Biochemist: Which surface does this nanobody cover? Its target is a DUF4286 domain-containing protein from Pseudomonadota.

Target sequence: MTEDRPWLHIVRVDVAPEVEAEFNRWYEEEHIPDLLGCPGWLSARRFVSDDGGPRYAAVYEIAGPWVYDTPEFAAVKGFRHLTPHIRNFQRQVLAPTGR

Starting nanobody: EVQLVESGGGLVQPGGSLRLSCAASGRISSKSLMAWYRQAPGKGRELVAGIAGSGRTIYADSVKGRFTISRDNAKNTLYLQMNSLRPEDTAVYYCAADLFGIGVLYIYREESYDYWGQGTLVTVSS

Predicted complex (target, then binder):
């Protein structure tokens, strides 16, 4: 029953200005498609803050917390060389309230 | 900036115990994924134990029941309690951290770790 309703995976982050264009390109052209290819990753939308930080948000619907424990997800590369330029990283995993 | 500093290595007799410490600083937090790896002379580096931000742990089969990984979040310090030590445990032990890893299977992915310590030598010999 509750496994049928999506969970949310939300990331908020700032990025150093000198790599911002590369970060946005990578996120949209590689990272999101890689994640959406994993079992249980259902949708993704990106947002930019207009009134302070963290500047970027990525909001995903996921089938449940099991999605992190698949071999496909383990193969997704994270920020890699961008990691030193990432600031104020936040991540939330939110369960549905039961409707 | 991020630093990982290992300590607690040394010479110990077979059957003895050691506790390794890894002091973490900078952006490493209680939600970061951390692990101990080791490298014996002439061999590749291998996973010993890891702990995800959730608290879930993974151990190499060769150390299960003898080693315990733990984390003191107040001190931002990772520990490896090593009991019943054997000569084959002789290696340089490295602390590693993946700042943003969430899945427990990332513990196995040596290339996913963003930061590594310089290592501490453990020698098990009579």
């Amino acid at each position: 029953m509750t496994e049928d309703r999506p969970w949310l995976h939300i990331v908020r982050v700032d990025v150093a200005p000198e790599v911002e264009a590369e970060f946005n390109r990578w996120y949209e052209e590689e990272h999101i498609p890689d994640l959406l290819g994993c079992p249980g990753w259902l949708s993704a939308r990106r947002f930019v803050s207009d009134d302070g930080g963290p500047r970027y948000a990525a909001v995903y619907e996921i089938a449940g917390p099991w999605v992190y424990d698949t071999p496909e997800f383990a193969a997704v590369k994270g920020f890699r060389h961008l990691t030193p330029h990432i600031r104020n990283f936040q991540r939330q995993v939110l369960a549905p309230t039961g409707r | 900036e991020v630093q990982l500093v290992e300590s607690g290595g040394g010479l110990v007799q077979p059957g003895g115990s050691l506790r390794l410490s890894c002091a973490a600083s900078g952006r490493i937090s209680s939600k970061s994924l951390m692990a101990w790896y080791r490298q014996a002379p002439g061999k590749g580096r291998e996973l010993v134990a890891g702990i995800a931000g959730s608290g879930r742990t993974i151990y190499a089969d060769s150390v299960k029941g003898r080693f315990t990984i733990s984390r003191d979040n107040a001190k931002n310090t990772l520990y490896l309690q090593m009991n019943s030590l054997r000569p084959e445990d002789t290696a340089v032990y490295y602390c590693a951290a993946d700042l943003f890893g969430i899945g427990v299977l990332y513990i196995y992915r040596e290339e996913s770790y963003d930061y590594w310590g310089q290592g501490t030598l453990v020698t098990v010999s009579s």

Structural biologist: The patch is a run of short helices and loops leading into a strand, with aromatic and charged side chains mixed together. All structures and binding outcomes here are computational estimates, and none comes from measurement. Numbering runs sequentially along each chain, without an antibody scheme.

Biochemist: The first step is I102L, in CDR3. What happens?

Structural biologist: The predicted effect is negative. Leucine keeps the size and greasiness of isoleucine but moves the branch point. Neither this variant nor the starting design has a reliable placement on the target, so contacts cannot explain the difference.

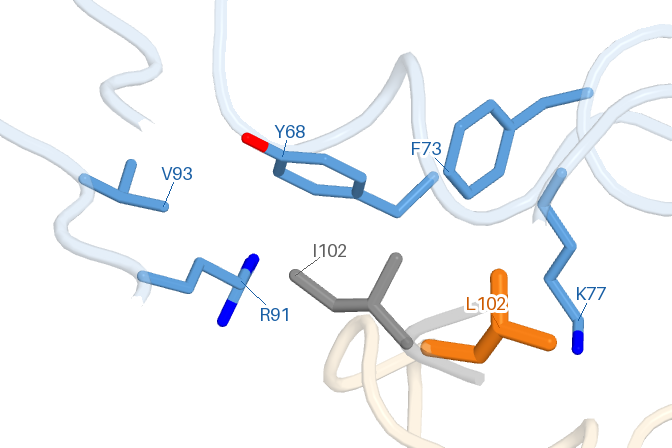
I102L is shown with the old side chain in gray, the new in orange, and target residues including Tyr68, Phe73 and Arg91 in blue. These views use one predicted model apiece and draw its polar contacts as dashes; some don't hold up in repeat predictions, and the text doesn't count them.

Biochemist: And I102Q, at the same position?

Structural biologist: That swap is also computed to be unfavorable. A polar amide replaces a hydrocarbon, but the binding mode stays uncertain. The starting design remains the current lead.

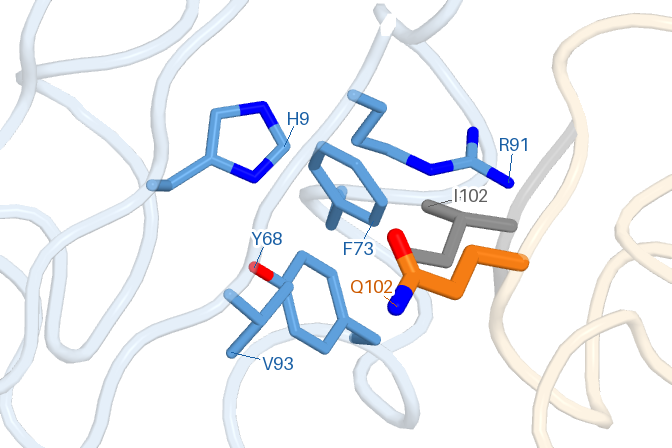
I102Q is shown with target Tyr68, Phe73 and Arg91.

Biochemist: What about R109F, further along CDR3?

Structural biologist: It has a negative predicted effect. A flexible, positively charged side chain becomes an aromatic ring, again with no trustworthy complex to interpret.

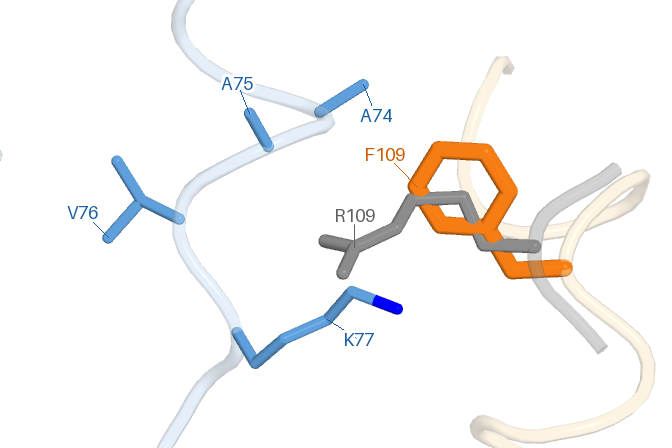
R109F appears beside target Ala74 through Lys77.

Biochemist: How does E111D fare?

Structural biologist: It is computed to be favorable and becomes the current lead. This CDR3 swap keeps the negative charge on a side chain one carbon shorter. The nanobody now settles into a definite position, with its Asp111 grazing target Arg80, although so light a contact hardly explains the gain.

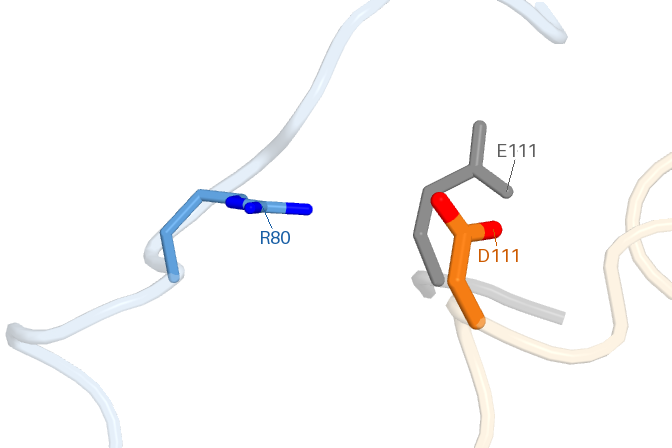
E111D is shown with target Arg80.

Biochemist: With that carried forward, what does D98N do?

Structural biologist: The predicted effect is strongly negative. The binder's Asp98, in CDR3, has no consistent target partner, yet its neutral amide counterpart leaves the placement uncertain. Perhaps the charge helps organize the loop.

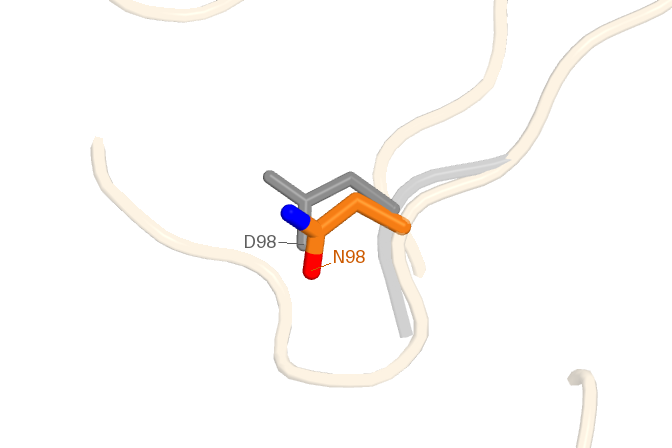
D98N is laid onto the earlier design's pose.

Biochemist: And L33H, over in CDR1?

Structural biologist: This is computed to be very unfavorable. The binder's Leu33 makes no lasting target contact, but with histidine the complex is no longer well defined. A more polar ring might disturb packing within the nanobody itself.

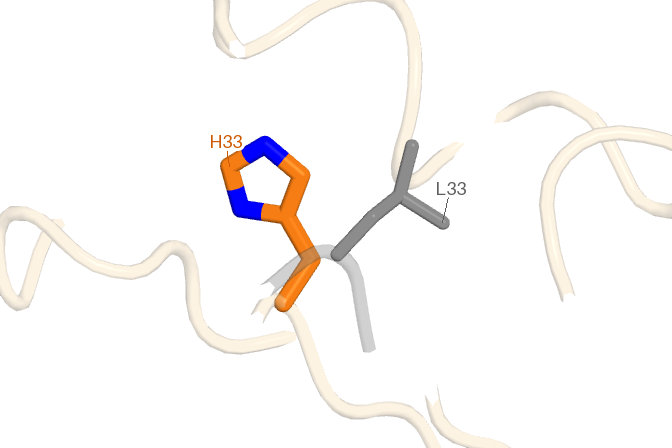
L33H is shown with no target residue close enough to draw.

Biochemist: What comes of K31D+R109V?

Structural biologist: A large positive effect is predicted, and both swaps join the current lead. In CDR1, Asp31 brushes target Arg91 as lysine does, but its opposite charge may suit that neighbor better. In CDR3, Val109 gives up arginine's hydrogen bond to the backbone of target Ala74, keeping only a light touch. Both remove positive charge near a target patch rich in basic residues, though this step cannot divide the credit.

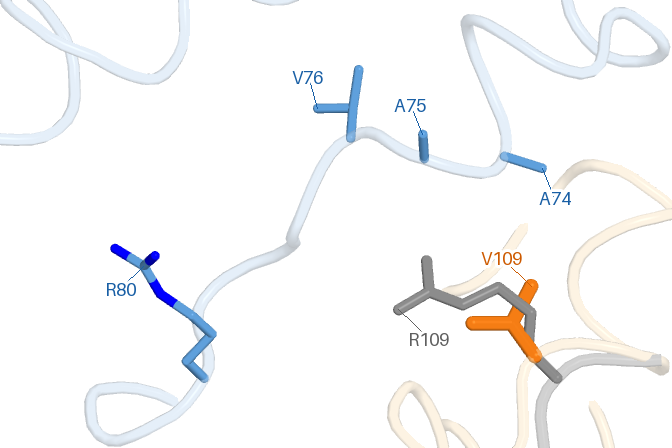
R109V is shown with target Ala74, Ala75, Val76 and Arg80.

Biochemist: How about R27M+D111Q?

Structural biologist: The pair is computed to be strongly unfavorable. Arg27, in CDR1, hydrogen-bonds to the backbone of target Thr83 and Ile86, whereas methionine has no side-chain donor and merely skims them. The binder's Gln111 loses aspartate's charge near target Lys77, making faint contact with it and Arg80. Either loss could matter.

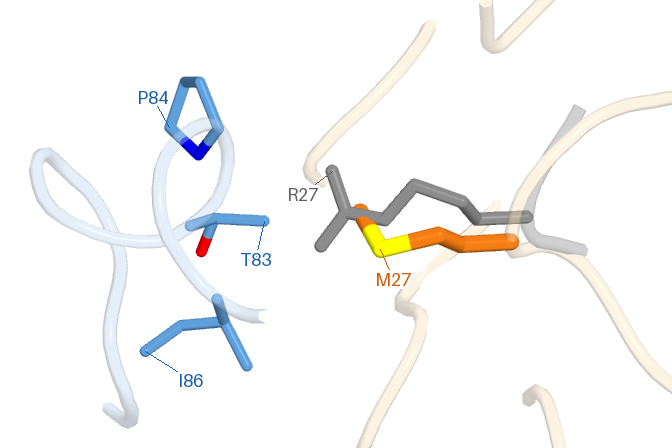
R27M appears with target Thr83, Pro84 and Ile86.

Biochemist: What does V104I do in CDR3?

Structural biologist: Its predicted effect is negative. Valine only grazes target Asp69, and isoleucine makes a backbone hydrogen bond to it. Elsewhere, however, the binder's Arg27 loses its bond to the backbone of target Thr83, which may outweigh the local gain.

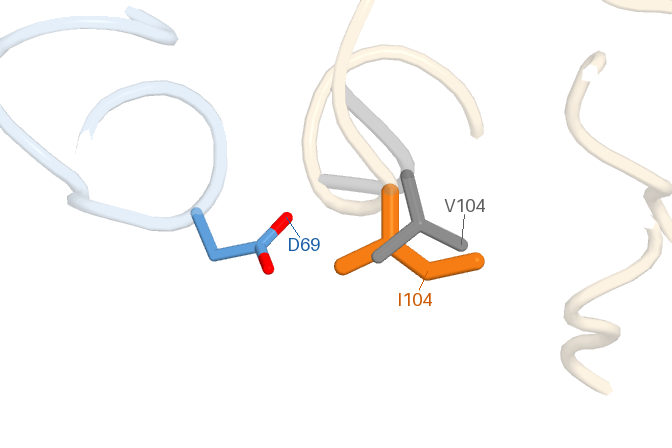
V104I is shown beside target Asp69.

Biochemist: And G103Y, next door?

Structural biologist: That is computed to be highly unfavorable. The binder's Gly103 lies lightly against target Tyr68, Asp69 and Phe73, and with tyrosine no dependable placement emerges. There may be no room for a ring.

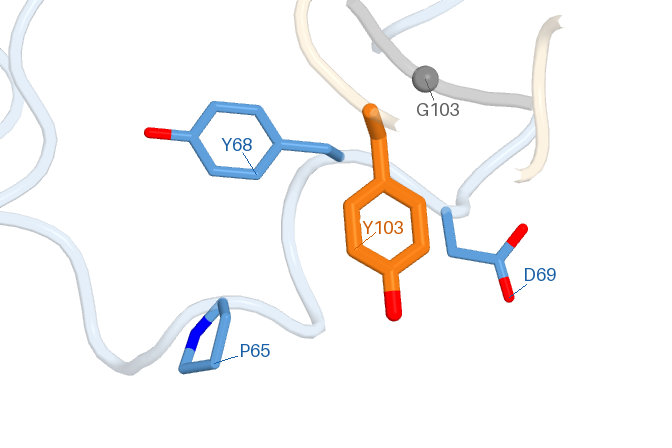
G103Y is shown with target Pro65, Tyr68 and Asp69.

Biochemist: What happens with M34L, in CDR1?

Structural biologist: The predicted effect is large and negative. Neither methionine nor leucine holds a contact with the target, so the interface offers no explanation. A branched side chain may fit the nanobody's interior less well.

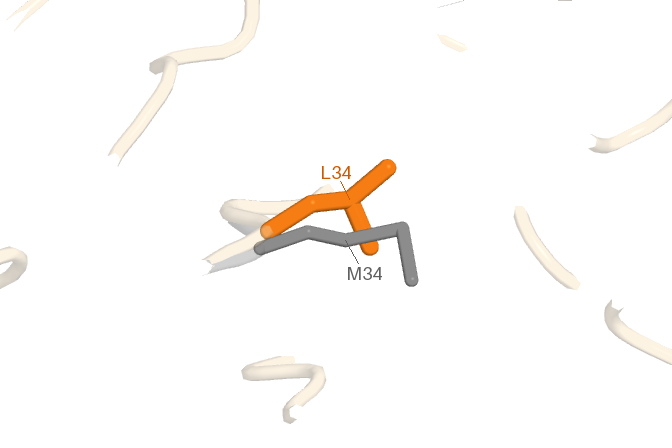
M34L is shown with no target residue close enough to draw.

Biochemist: How does V104I+V109R compare with the current lead?

Structural biologist: It is computed to be very unfavorable. The binder's Ile104 brushes target Tyr68 and Asp69, and its Leu105 gains packing against target Ala74. The restored Arg109 hydrogen-bonds to that alanine's backbone, which valine only skims, but brings positive charge close to target Lys77. Since V104I alone costs less, arginine appears to add a penalty, plausibly through repulsion.

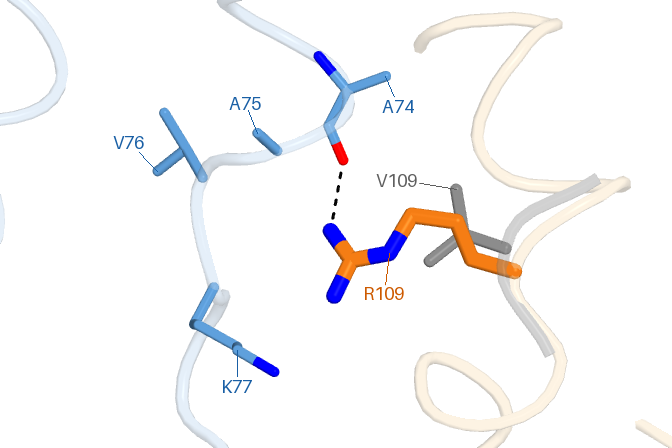
V109R appears beside target Ala74 through Lys77.

Biochemist: What about G103V?

Structural biologist: A strongly negative effect is predicted. Glycine's light contacts with target Tyr68, Asp69 and Phe73 give way to an uncertain binding mode. Valine is smaller than tyrosine, but branches close to the backbone and could restrict the loop's shape.

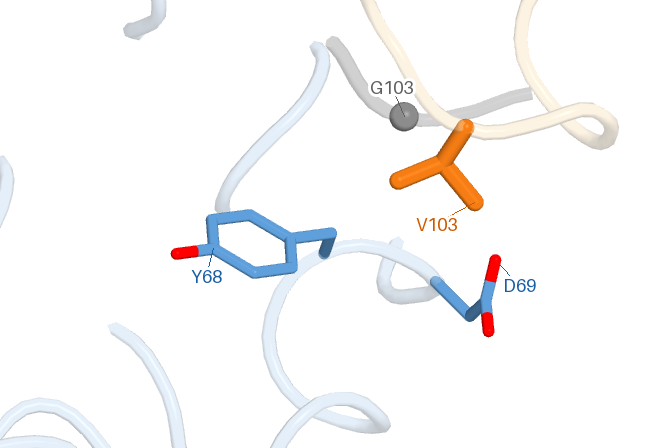
G103V is shown with target Tyr68 and Asp69.

Biochemist: And the CDR3 pair G101I+L105D?

Structural biologist: Together they are computed to be highly unfavorable. In the current lead, Gly101 grazes target Arg91, while Leu105 rests against target Asp69, Thr70 and Pro71. The variant cannot be placed reliably. Aspartate would trade hydrophobic packing for a charge beside another acid, but isoleucine's added bulk could also be responsible.

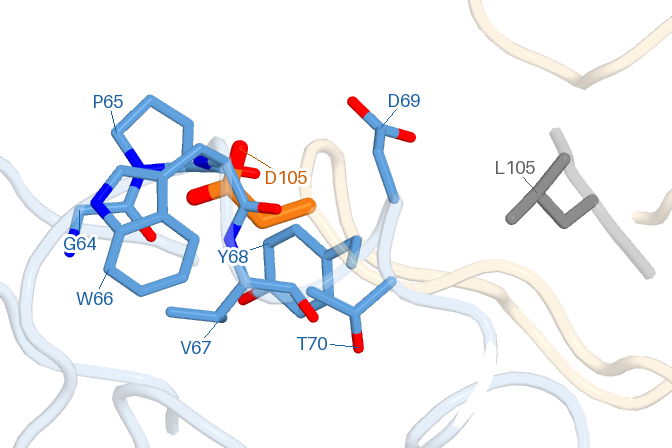
L105D is laid onto the earlier design's pose, beside target Gly64 through Thr70.

Biochemist: What does G103M give?

Structural biologist: The predicted effect is strongly negative. Methionine is flexible and unbranched, yet the defined fit that glycine allows beside target Tyr68 and Asp69 disappears here too. Branching alone therefore seems an insufficient explanation.

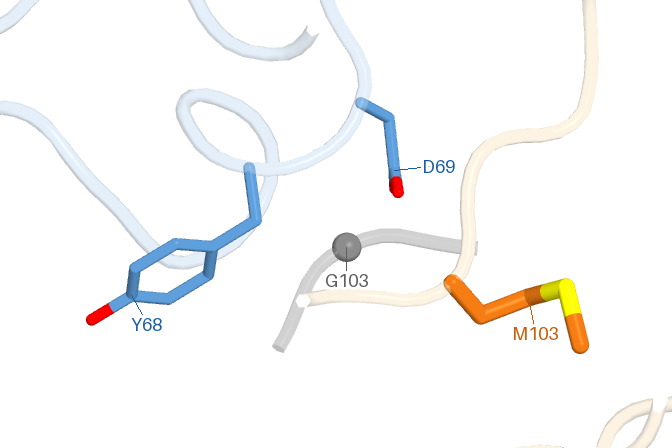
G103M is laid onto the earlier design's pose, with target Tyr68 and Asp69.

Biochemist: How does G101Y turn out?

Structural biologist: This step is computed to be unfavorable. Tyr101 turns glycine's faint contact with target Arg91 into a backbone hydrogen bond, and the nanobody shifts. Its Asp98 gains a salt bridge with target Lys77, and its Phe100 gains packing against target Gly78 and Thr83. However, its Arg27 loses the bonds to target Thr83 and Ile86, and its Arg56 loses a salt bridge with target Asp69. The new contacts apparently fail to compensate.

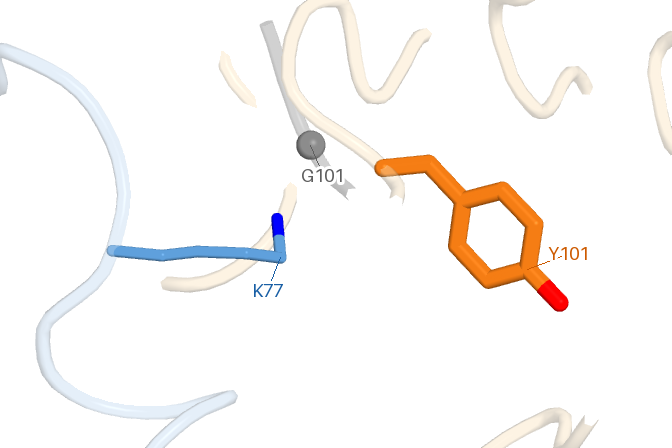
G101Y is shown with target Lys77.

Biochemist: And G103L?

Structural biologist: Here the predicted effect is large and negative. Where glycine sits lightly against target Tyr68, Asp69 and Phe73, leucine leaves the placement unresolved, as tyrosine, valine and methionine do. This suggests either very little space or a backbone shape that glycine adopts most easily.

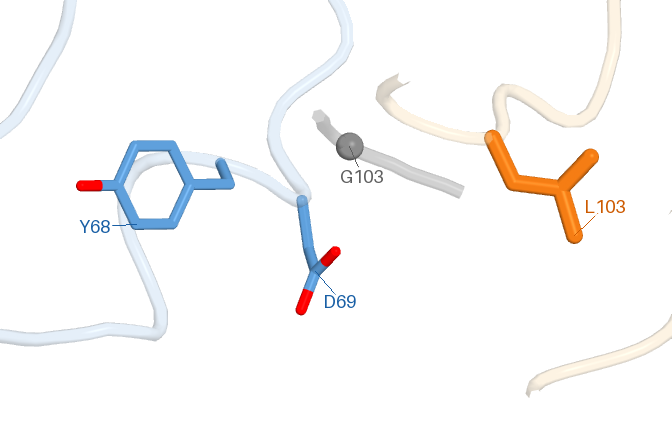
G103L is laid onto the earlier design's pose, near target Tyr68 and Asp69.

Biochemist: What about S54D, in CDR2?

Structural biologist: It is computed to be favorable and joins the current lead. Neither serine nor aspartate has a persistent target partner, so direct contacts do not explain it. Extra negative charge might complement the target's basic residues at a distance.

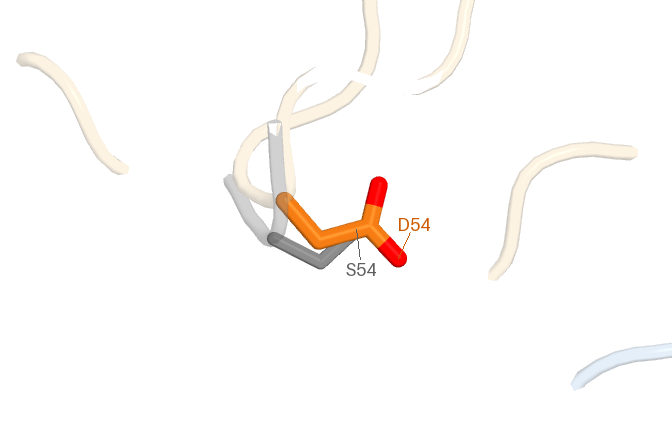
S54D is shown with no target residue close enough to draw.

Biochemist: Which design comes out best overall?

Structural biologist: The one carrying K31D+S54D+R109V+E111D, which is computed to be far more favorable than the start and has a confidently predicted interface.

Its sequence is: EVQLVESGGGLVQPGGSLRLSCAASGRISSDSLMAWYRQAPGKGRELVAGIAGDGRTIYADSVKGRFTISRDNAKNTLYLQMNSLRPEDTAVYYCAADLFGIGVLYIYVEDSYDYWGQGTLVTVSS

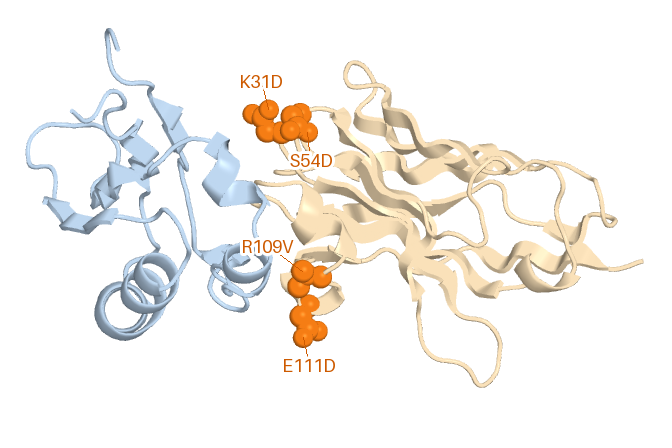
The whole final complex shows the target in pale blue and the binder in pale orange, with side chains that differ from the start as orange spheres.

Biochemist: So what does this target want from a binder?

Structural biologist: The predictions favor a hydrophobic, partly aromatic CDR3 at the center. The binder's Phe100 lies against target Phe79, Ile86 and Phe89, its Ile102 against Tyr68, Phe73 and Arg91, and its Leu105 against Asp69 through Pro71. Its Tyr106 covers target Phe73 and Ala74 and hydrogen-bonds to the backbone of Phe73 and Val76. Its small, neutral Val109 meets target Ala74, and its Tyr115 meets Thr83.

Polar contacts surround that center. The binder's Arg27 bonds to the backbone of target Thr83 and Ile86, its Arg56 pairs with Asp69, and its Asp114 bonds to Thr83. Backbone hydrogen bonds link binder Phe100, Val104 and Asp111 to target Arg91, Asp69 and Arg80, respectively.

On the binder, the predictions favor aspartate at 54 and 111, Asp31 together with Val109, and glycine at 101 and especially 103. They argue against positive charge near target Lys77, and against assuming that binder Leu33, Met34 and Asp98 are free to change because they lack target partners. They also disfavor new contacts that come at the expense of the binder's Arg27 and Arg56 anchors.